# A nanobody against a Hyphomicrobium HTH crp-type domain-containing protein

The starting design was a 115-residue nanobody (VHH), modelled with its CDR loops against a patch of helices and strands on an HTH crp-type domain-containing protein from Hyphomicrobium.

Starting nanobody: QLQLVESGGGLVQAGGSMRLSCAASRNTLYYAVGWHRQAPGKQRELVAKILDDSTDYADSVKGRFTISRDNTKNTVYLQMNSLKVEDTAVYYCAAKGFLSDPLYWGQGTQVTVSS

Target: MQTPQNVAKLIPLKSKEPPQQLKFAPHIGRLAAFLQHHEHLNSHARAEANIIEVRRSDAEIAFHLGISMTALEQCFSELIRQKVIRLRGAFQIEILNSTRLSELARLKP

Computed backbone of the complex, before any changes:
Amino acid sequence: MQTPQNVAKLIPLKSKEPPQQLKFAPHIGRLAAFLQHHEHLNSHARAEANIIEVRRSDAEIAFHLGISMTALEQCFSELIRQKVIRLRGAFQIEILNSTRLSELARLKP
Amino acid sequence: QLQLVESGGGLVQAGGSMRLSCAASRNTLYYAVGWHRQAPGKQRELVAKILDDSTDYADSVKGRFTISRDNTKNTVYLQMNSLKVEDTAVYYCAAKGFLSDPLYWGQGTQVTVSS
């Protein structure tokens, strides 16, 4: 278990401190980028704008993104809380705020 | 692992009201959360579910039961009004991730409606 941190090695520039909401959803930028990619691929193929279809299990997505299942669940929950996405059922996710999704995607480490 | 704990069950007279609580170990926004019940000798049945702002109910409880969620307390409620003897059952809270298994269950709370 990694607990001790080398402070000199882990102190980035002040601008790298994540927003407070990211303390509970590590790697949210990875999920945001994943959803943004699907948004680009699916937006012209659907009758409803900003609806994407994700036919992968959350285990498959977590593996693809290199994060734990718990982290993935926290990331989805935070996107919902911020009104960036809404769950529509039938594997459909509505993108409510594409600008915010793009901003979060740029935080991807 | 998501943990769910039900509370609020007990004995109530027919026509009465009762509110069940399902406390989750973390927020449930990603999950479809449902209340199920199992009467003696019967199969477990879905009673009510909530996903985001959408709710759905079994026909036998429509108009009498209301599912709701308080995300600040990580708790899902089942308000049960106009209770009938046939509502007597063990009530279980369950949560299912939107895109997948797993399905998580609480341990259940007994509701007994006396005539």

Numbering is sequential along each chain and follows no antibody scheme. In the binder's CDR1, R26, N27, L29, Y30 and Y31 lay along the target helix carrying E73, F76, S77, I80 and R81. Binder L51 in CDR2 and F98 in CDR3 met the target strand around L87, while binder L99 and S100 reached target F91 and D58, respectively.

All structures and effects described here were computed, and none was confirmed by experiment. Each variant was made from the current lead, the best design up to that point, and compared with it.

## Aromatic and aliphatic contacts in CDR1 and CDR3

The replacement F98H changed a CDR3 phenylalanine that rested against target L87, G89, F91, Q92 and I93. The modelled interface deteriorated sharply. No reliable pose emerged, so the histidine's contacts could not be assigned. Histidine keeps a flat ring but is smaller and more polar, which probably suited the nonpolar side chains here poorly.

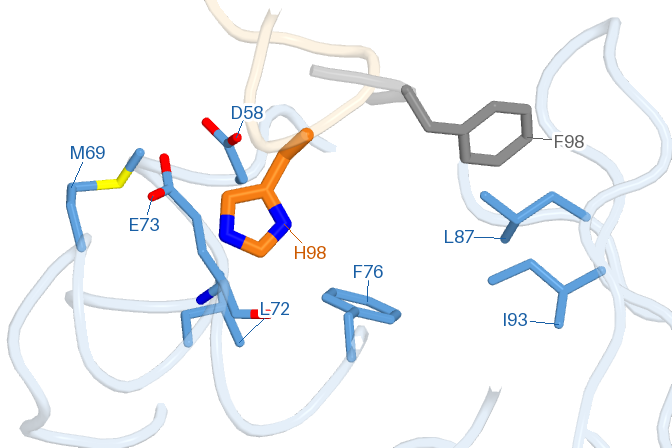
F98H laid onto the earlier design's pose, with the old side chain in gray, the new one in orange and target residues, including F76, L87 and I93, in blue. In every panel, a dashed line is a polar contact in that particular model; the text counts only contacts that most of the models share.

In CDR1, Y30 hydrogen-bonded to target D58 and lay against D58, E73 and F76. Y30V was predicted to be deleterious, and the variant could not be placed on the target with confidence. A short, branched valine has neither the hydroxyl nor the reach of tyrosine, and presumably could not span these residues.

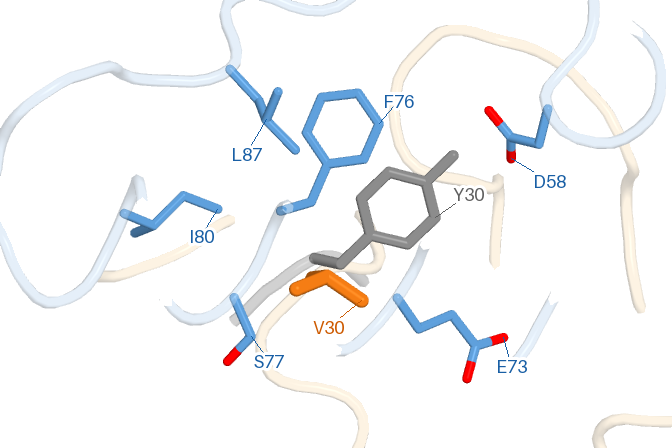
Y30V with target D58, E73, F76 and nearby residues.

Y31R put arginine in place of the neighbouring binder tyrosine, which both touched target E73 and hydrogen-bonded to it. Computed binding went down steeply. The binding mode became uncertain, leaving no evidence for the salt bridge that arginine might form with a glutamate. The shape of the ring may have mattered more than a complementary charge.

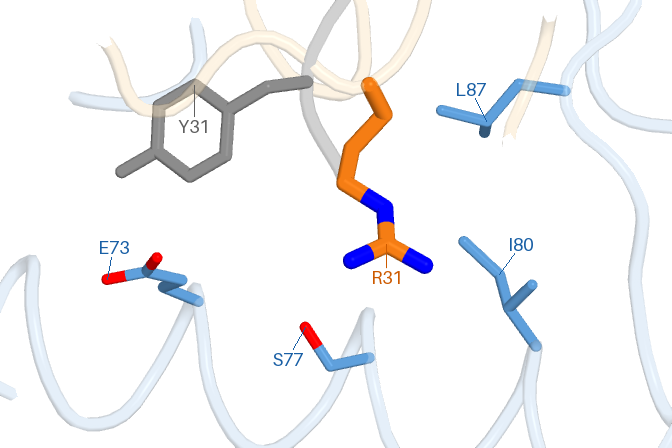
Y31R with target E73, S77, I80 and L87.

Y31A cut the same partner of target E73 back to a methyl group. This variant was predicted to bind far more weakly, and it had no dependable pose. Alanine is unlikely to cause crowding, so the result suggested that the tyrosine itself made a useful contribution.

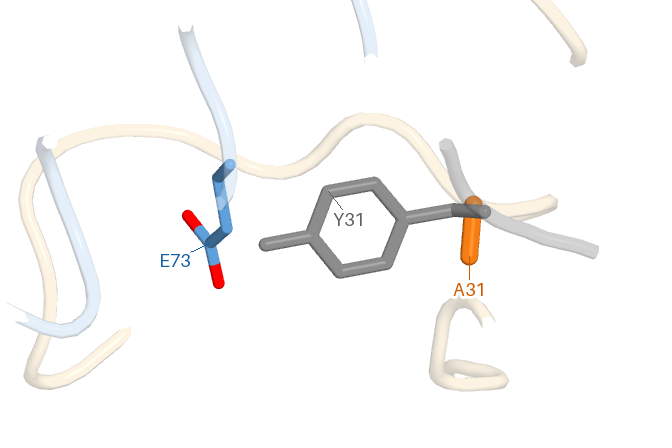
Y31A beside target E73.

Binder L29 sat further along the helix, against target S77, I80 and R81. Its replacement by serine, L29S, was predicted to be severely damaging. The new contacts could not be established, but a small polar residue would plausibly fail to cover I80 and the aliphatic part of R81 as leucine had.

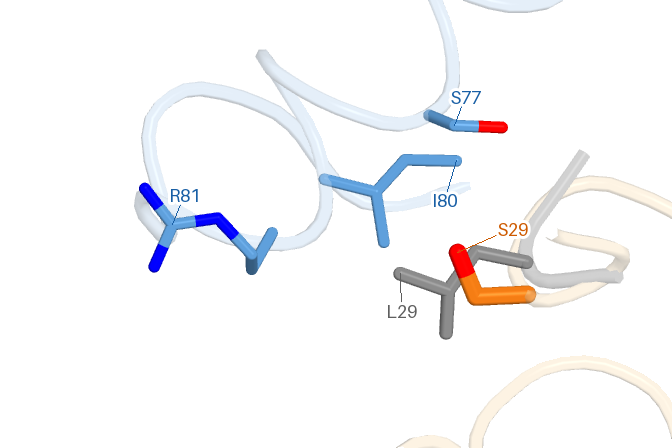
L29S laid onto the earlier design's pose, with target S77, I80 and R81.

Y31V offered a compact hydrophobic side chain where the binder's tyrosine had bonded to target E73. The modelled interface deteriorated greatly, and the nanobody's placement was unreliable. Since arginine, alanine and valine had all fallen short, the site probably needed the ring, the hydroxyl or both. The starting design remained the current lead.

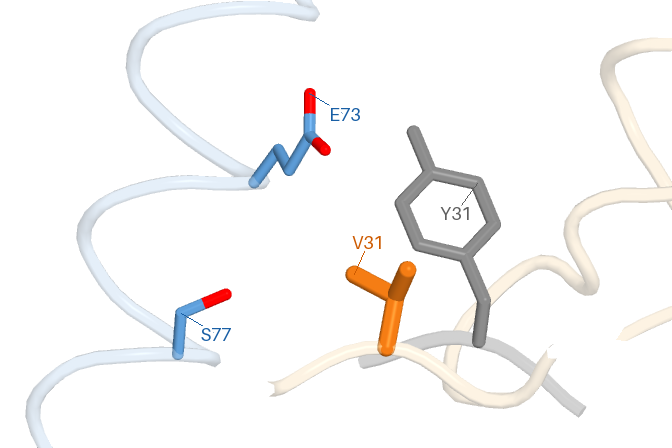
Y31V with target E73 and S77.

## CDR3 near target D58

S100T added a methyl group to the binder serine that hydrogen-bonded to target D58. The replacement was predicted to be neutral and was not carried forward. Threonine still touched D58 but made no hydrogen bond to it, so either that bond contributed little or the packing made up for it.

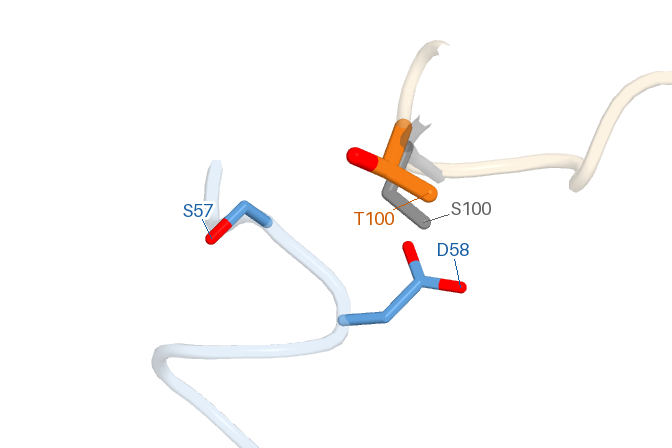
S100T with target S57 and D58.

D101R reversed the charge of a CDR3 aspartate that only grazed target D58. Computed binding went up, and this variant became the current lead. The arginine formed no persistent contact with the target, so no new salt bridge accounted for the gain. Removing a negative charge near D58 may have relieved some repulsion.

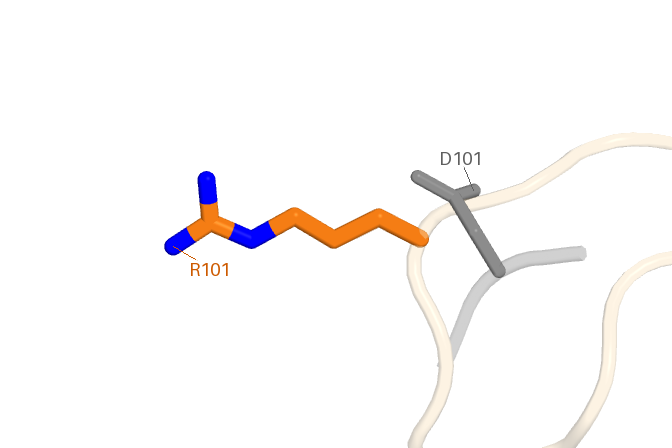
D101R, with no target residue near enough to be drawn.

## The L87 strand and the E73 helix

On the lead now carrying R101, F98A removed the binder ring that lay across target L87, G89 and F91 through I93. The variant was predicted to bind more weakly. Alanine kept only the contact with L87, which suggested that the phenylalanine's value came from covering the wider patch.

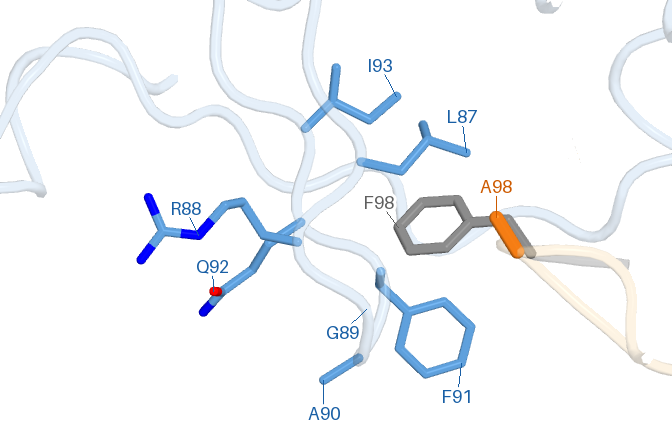
F98A with the target segment from L87 to I93.

Y30M exchanged the binder tyrosine spanning target D58, E73 and F76 for a long, flexible methionine. It was predicted to be strongly deleterious, and no trustworthy pose was obtained. Methionine reaches further than valine, yet both lack the ring and the hydroxyl that bonded to D58. Hydrophobic character alone was apparently insufficient.

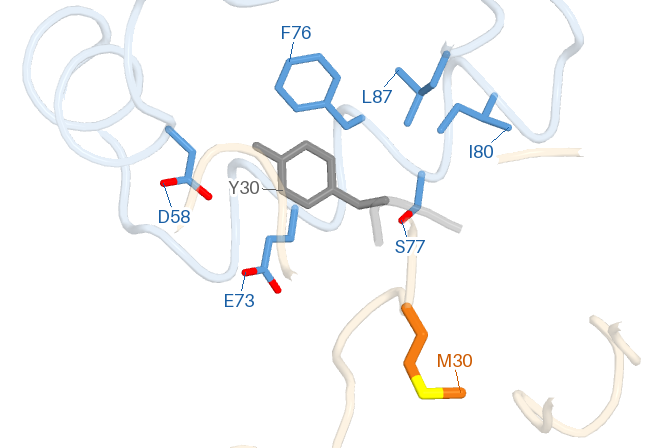
Y30M laid onto the earlier design's pose, with target residues including D58, E73 and F76.

Binder R26 formed a salt bridge with target E73, and R26Y replaced it with an uncharged aromatic residue. Computed binding went down by a wide margin. Where the tyrosine would sit remained unclear. Its hydroxyl can donate a hydrogen bond to a carboxylate, but that was probably a poor substitute for the charge pair.

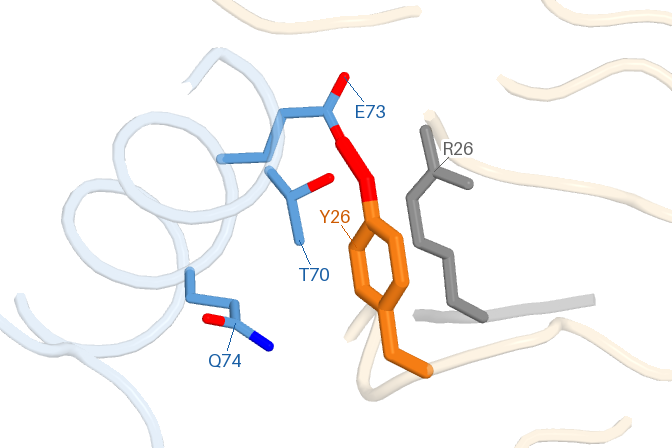
R26Y with target T70, E73 and Q74.

R26N placed a short, neutral amide at the same position opposite target E73. This too was predicted to be highly damaging, with no well-defined binding mode. Similar results from a large and a small uncharged side chain pointed to a need for arginine's charge, perhaps together with its reach.

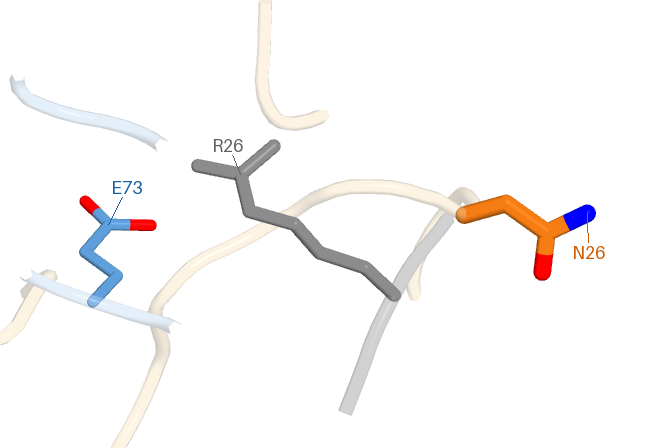
R26N laid onto the earlier design's pose, beside target E73.

F98Q brought a polar amide to the binder position that covered the target patch from L87 to I93. The modelled interface deteriorated. Glutamine touched only L87, the nanobody shifted, and binder L99 lost a main-chain hydrogen bond that it made to the backbone of target D58 in the current lead. Taken with histidine and alanine, this implied a preference for a large nonpolar ring.

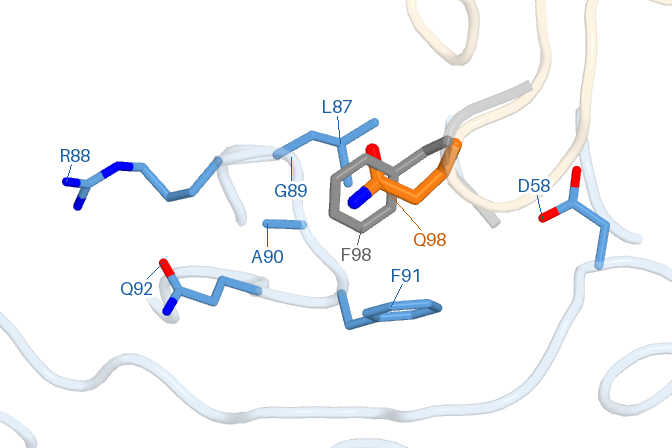
F98Q with target D58 and the segment from L87 to Q92.

## The middle and end of CDR3

P102K replaced a binder proline that had no lasting contact with the target. The variant was predicted to bind much more tightly and became the current lead, retaining R101. Lysine made no stable contact either, so the contacts did not explain the result. Releasing proline's backbone restriction might have let CDR3 settle better, although an effect of the added charge could not be excluded.

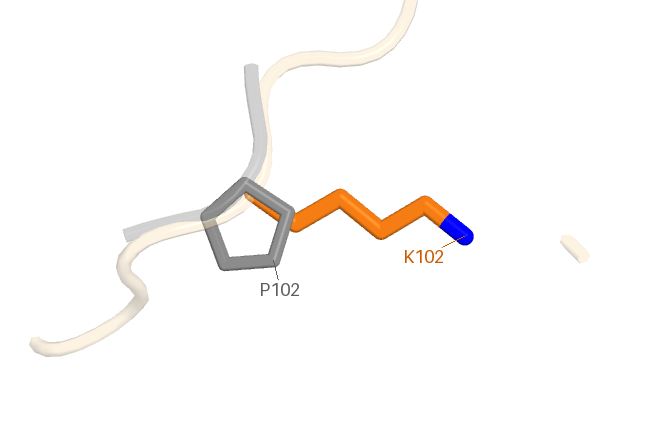
P102K, with no target residue close enough to appear.

L99Y enlarged a binder leucine that, in the current lead, nestled among target V54, S57, D58, F76 and F91 and shared a backbone hydrogen bond with D58. The replacement was predicted to be very deleterious. The complex could no longer be modelled with confidence. A longer, rigid side chain with a polar tip may not have fitted the space that leucine filled.

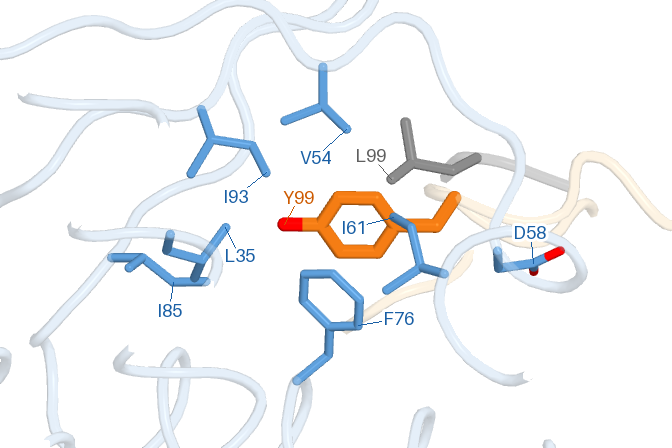
L99Y laid onto the earlier design's pose, with target residues including V54, D58, I61 and F76.

L103A trimmed a leucine near the end of CDR3 that did not consistently touch the target. The modelled interface improved, and A103 joined R101 and K102 in the current lead. Alanine likewise had no regular partner on the target. The gain was therefore probably indirect, perhaps through the way the loop sat against the rest of the nanobody.

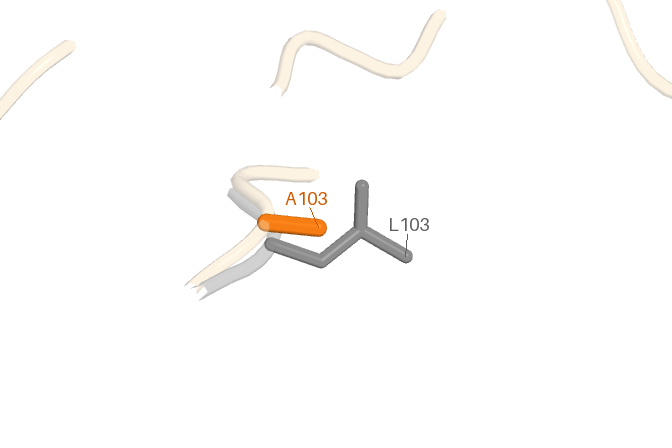
L103A, with no target residue within drawing range.

## Polar contacts in CDR2 and CDR1

D52G removed the side chain of a CDR2 aspartate that, in the current lead, leaned on target R86 and hydrogen-bonded to the backbone of L87. It was predicted to be tolerated, with essentially no change, and was not kept. Glycine held no sustained contact. Elsewhere, binder R26 gained packing against target E73, while binder Y30 lost its packing against D58. The aspartate's contacts seemed dispensable, or were offset by this rearrangement.

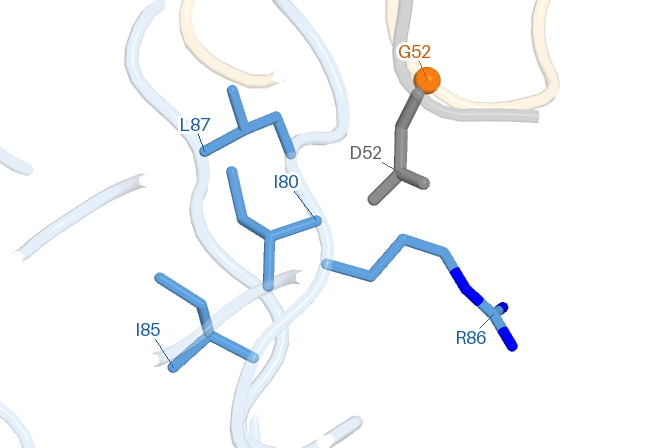
D52G with target I80, I85, R86 and L87.

In CDR1, N27 hydrogen-bonded to target S77, and N27I swapped it for a nonpolar residue of roughly similar size. Computed binding went down sharply, and the variant had no credible pose. Isoleucine's side chain cannot make that hydrogen bond, and its branching close to the backbone may also have disturbed the loop.

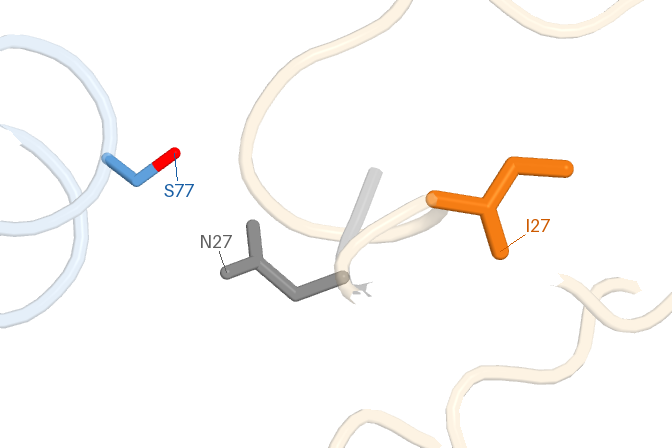
N27I laid onto the earlier design's pose, beside target S77.

## The interface as a whole

The best design overall carried D101R, P102K and L103A. It was predicted to bind far more tightly than the starting nanobody, and its interface was modelled with confidence.

Final nanobody: QLQLVESGGGLVQAGGSMRLSCAASRNTLYYAVGWHRQAPGKQRELVAKILDDSTDYADSVKGRFTISRDNTKNTVYLQMNSLKVEDTAVYYCAAKGFLSRKAYWGQGTQVTVSS

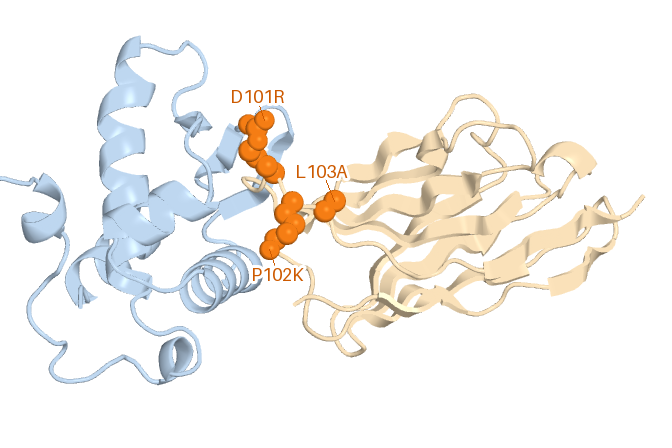
The whole final complex, with the target in pale blue, the binder in pale orange and the side chains that differ from the start as orange spheres.

The binder's CDR1, L51 and F98 kept their original contacts. Binder D52 now engaged target R86 and L87, and binder L99 lay against target V54, S57 and D58, with a backbone hydrogen bond to D58. The initial hydrogen bond from binder S100 was no longer seen.

Along the target helix, the predictions favored a CDR1 with arginine at 26 to pair with E73, a hydrogen-bonding asparagine at 27 for S77, and a hydrophobic leucine at 29 over I80. They also favored tyrosines at 30 and 31, which combined packing with hydrogen bonds to target D58 and E73, respectively. In CDR3 they preferred a large nonpolar ring at 98 for the patch around target L87, and leucine over the bulkier tyrosine at 99. The changes to avoid were removing the charge at 26, making 27 nonpolar, giving up either tyrosine, and putting small or polar residues at 29 or 98.

Binder positions 52 and 100 each accepted the one replacement tried. The computed gains all came from positions 101 to 103, just outside the contact surface, where the predictions favored arginine, lysine and alanine over the original aspartate, proline and leucine, with the main contact residues left in place.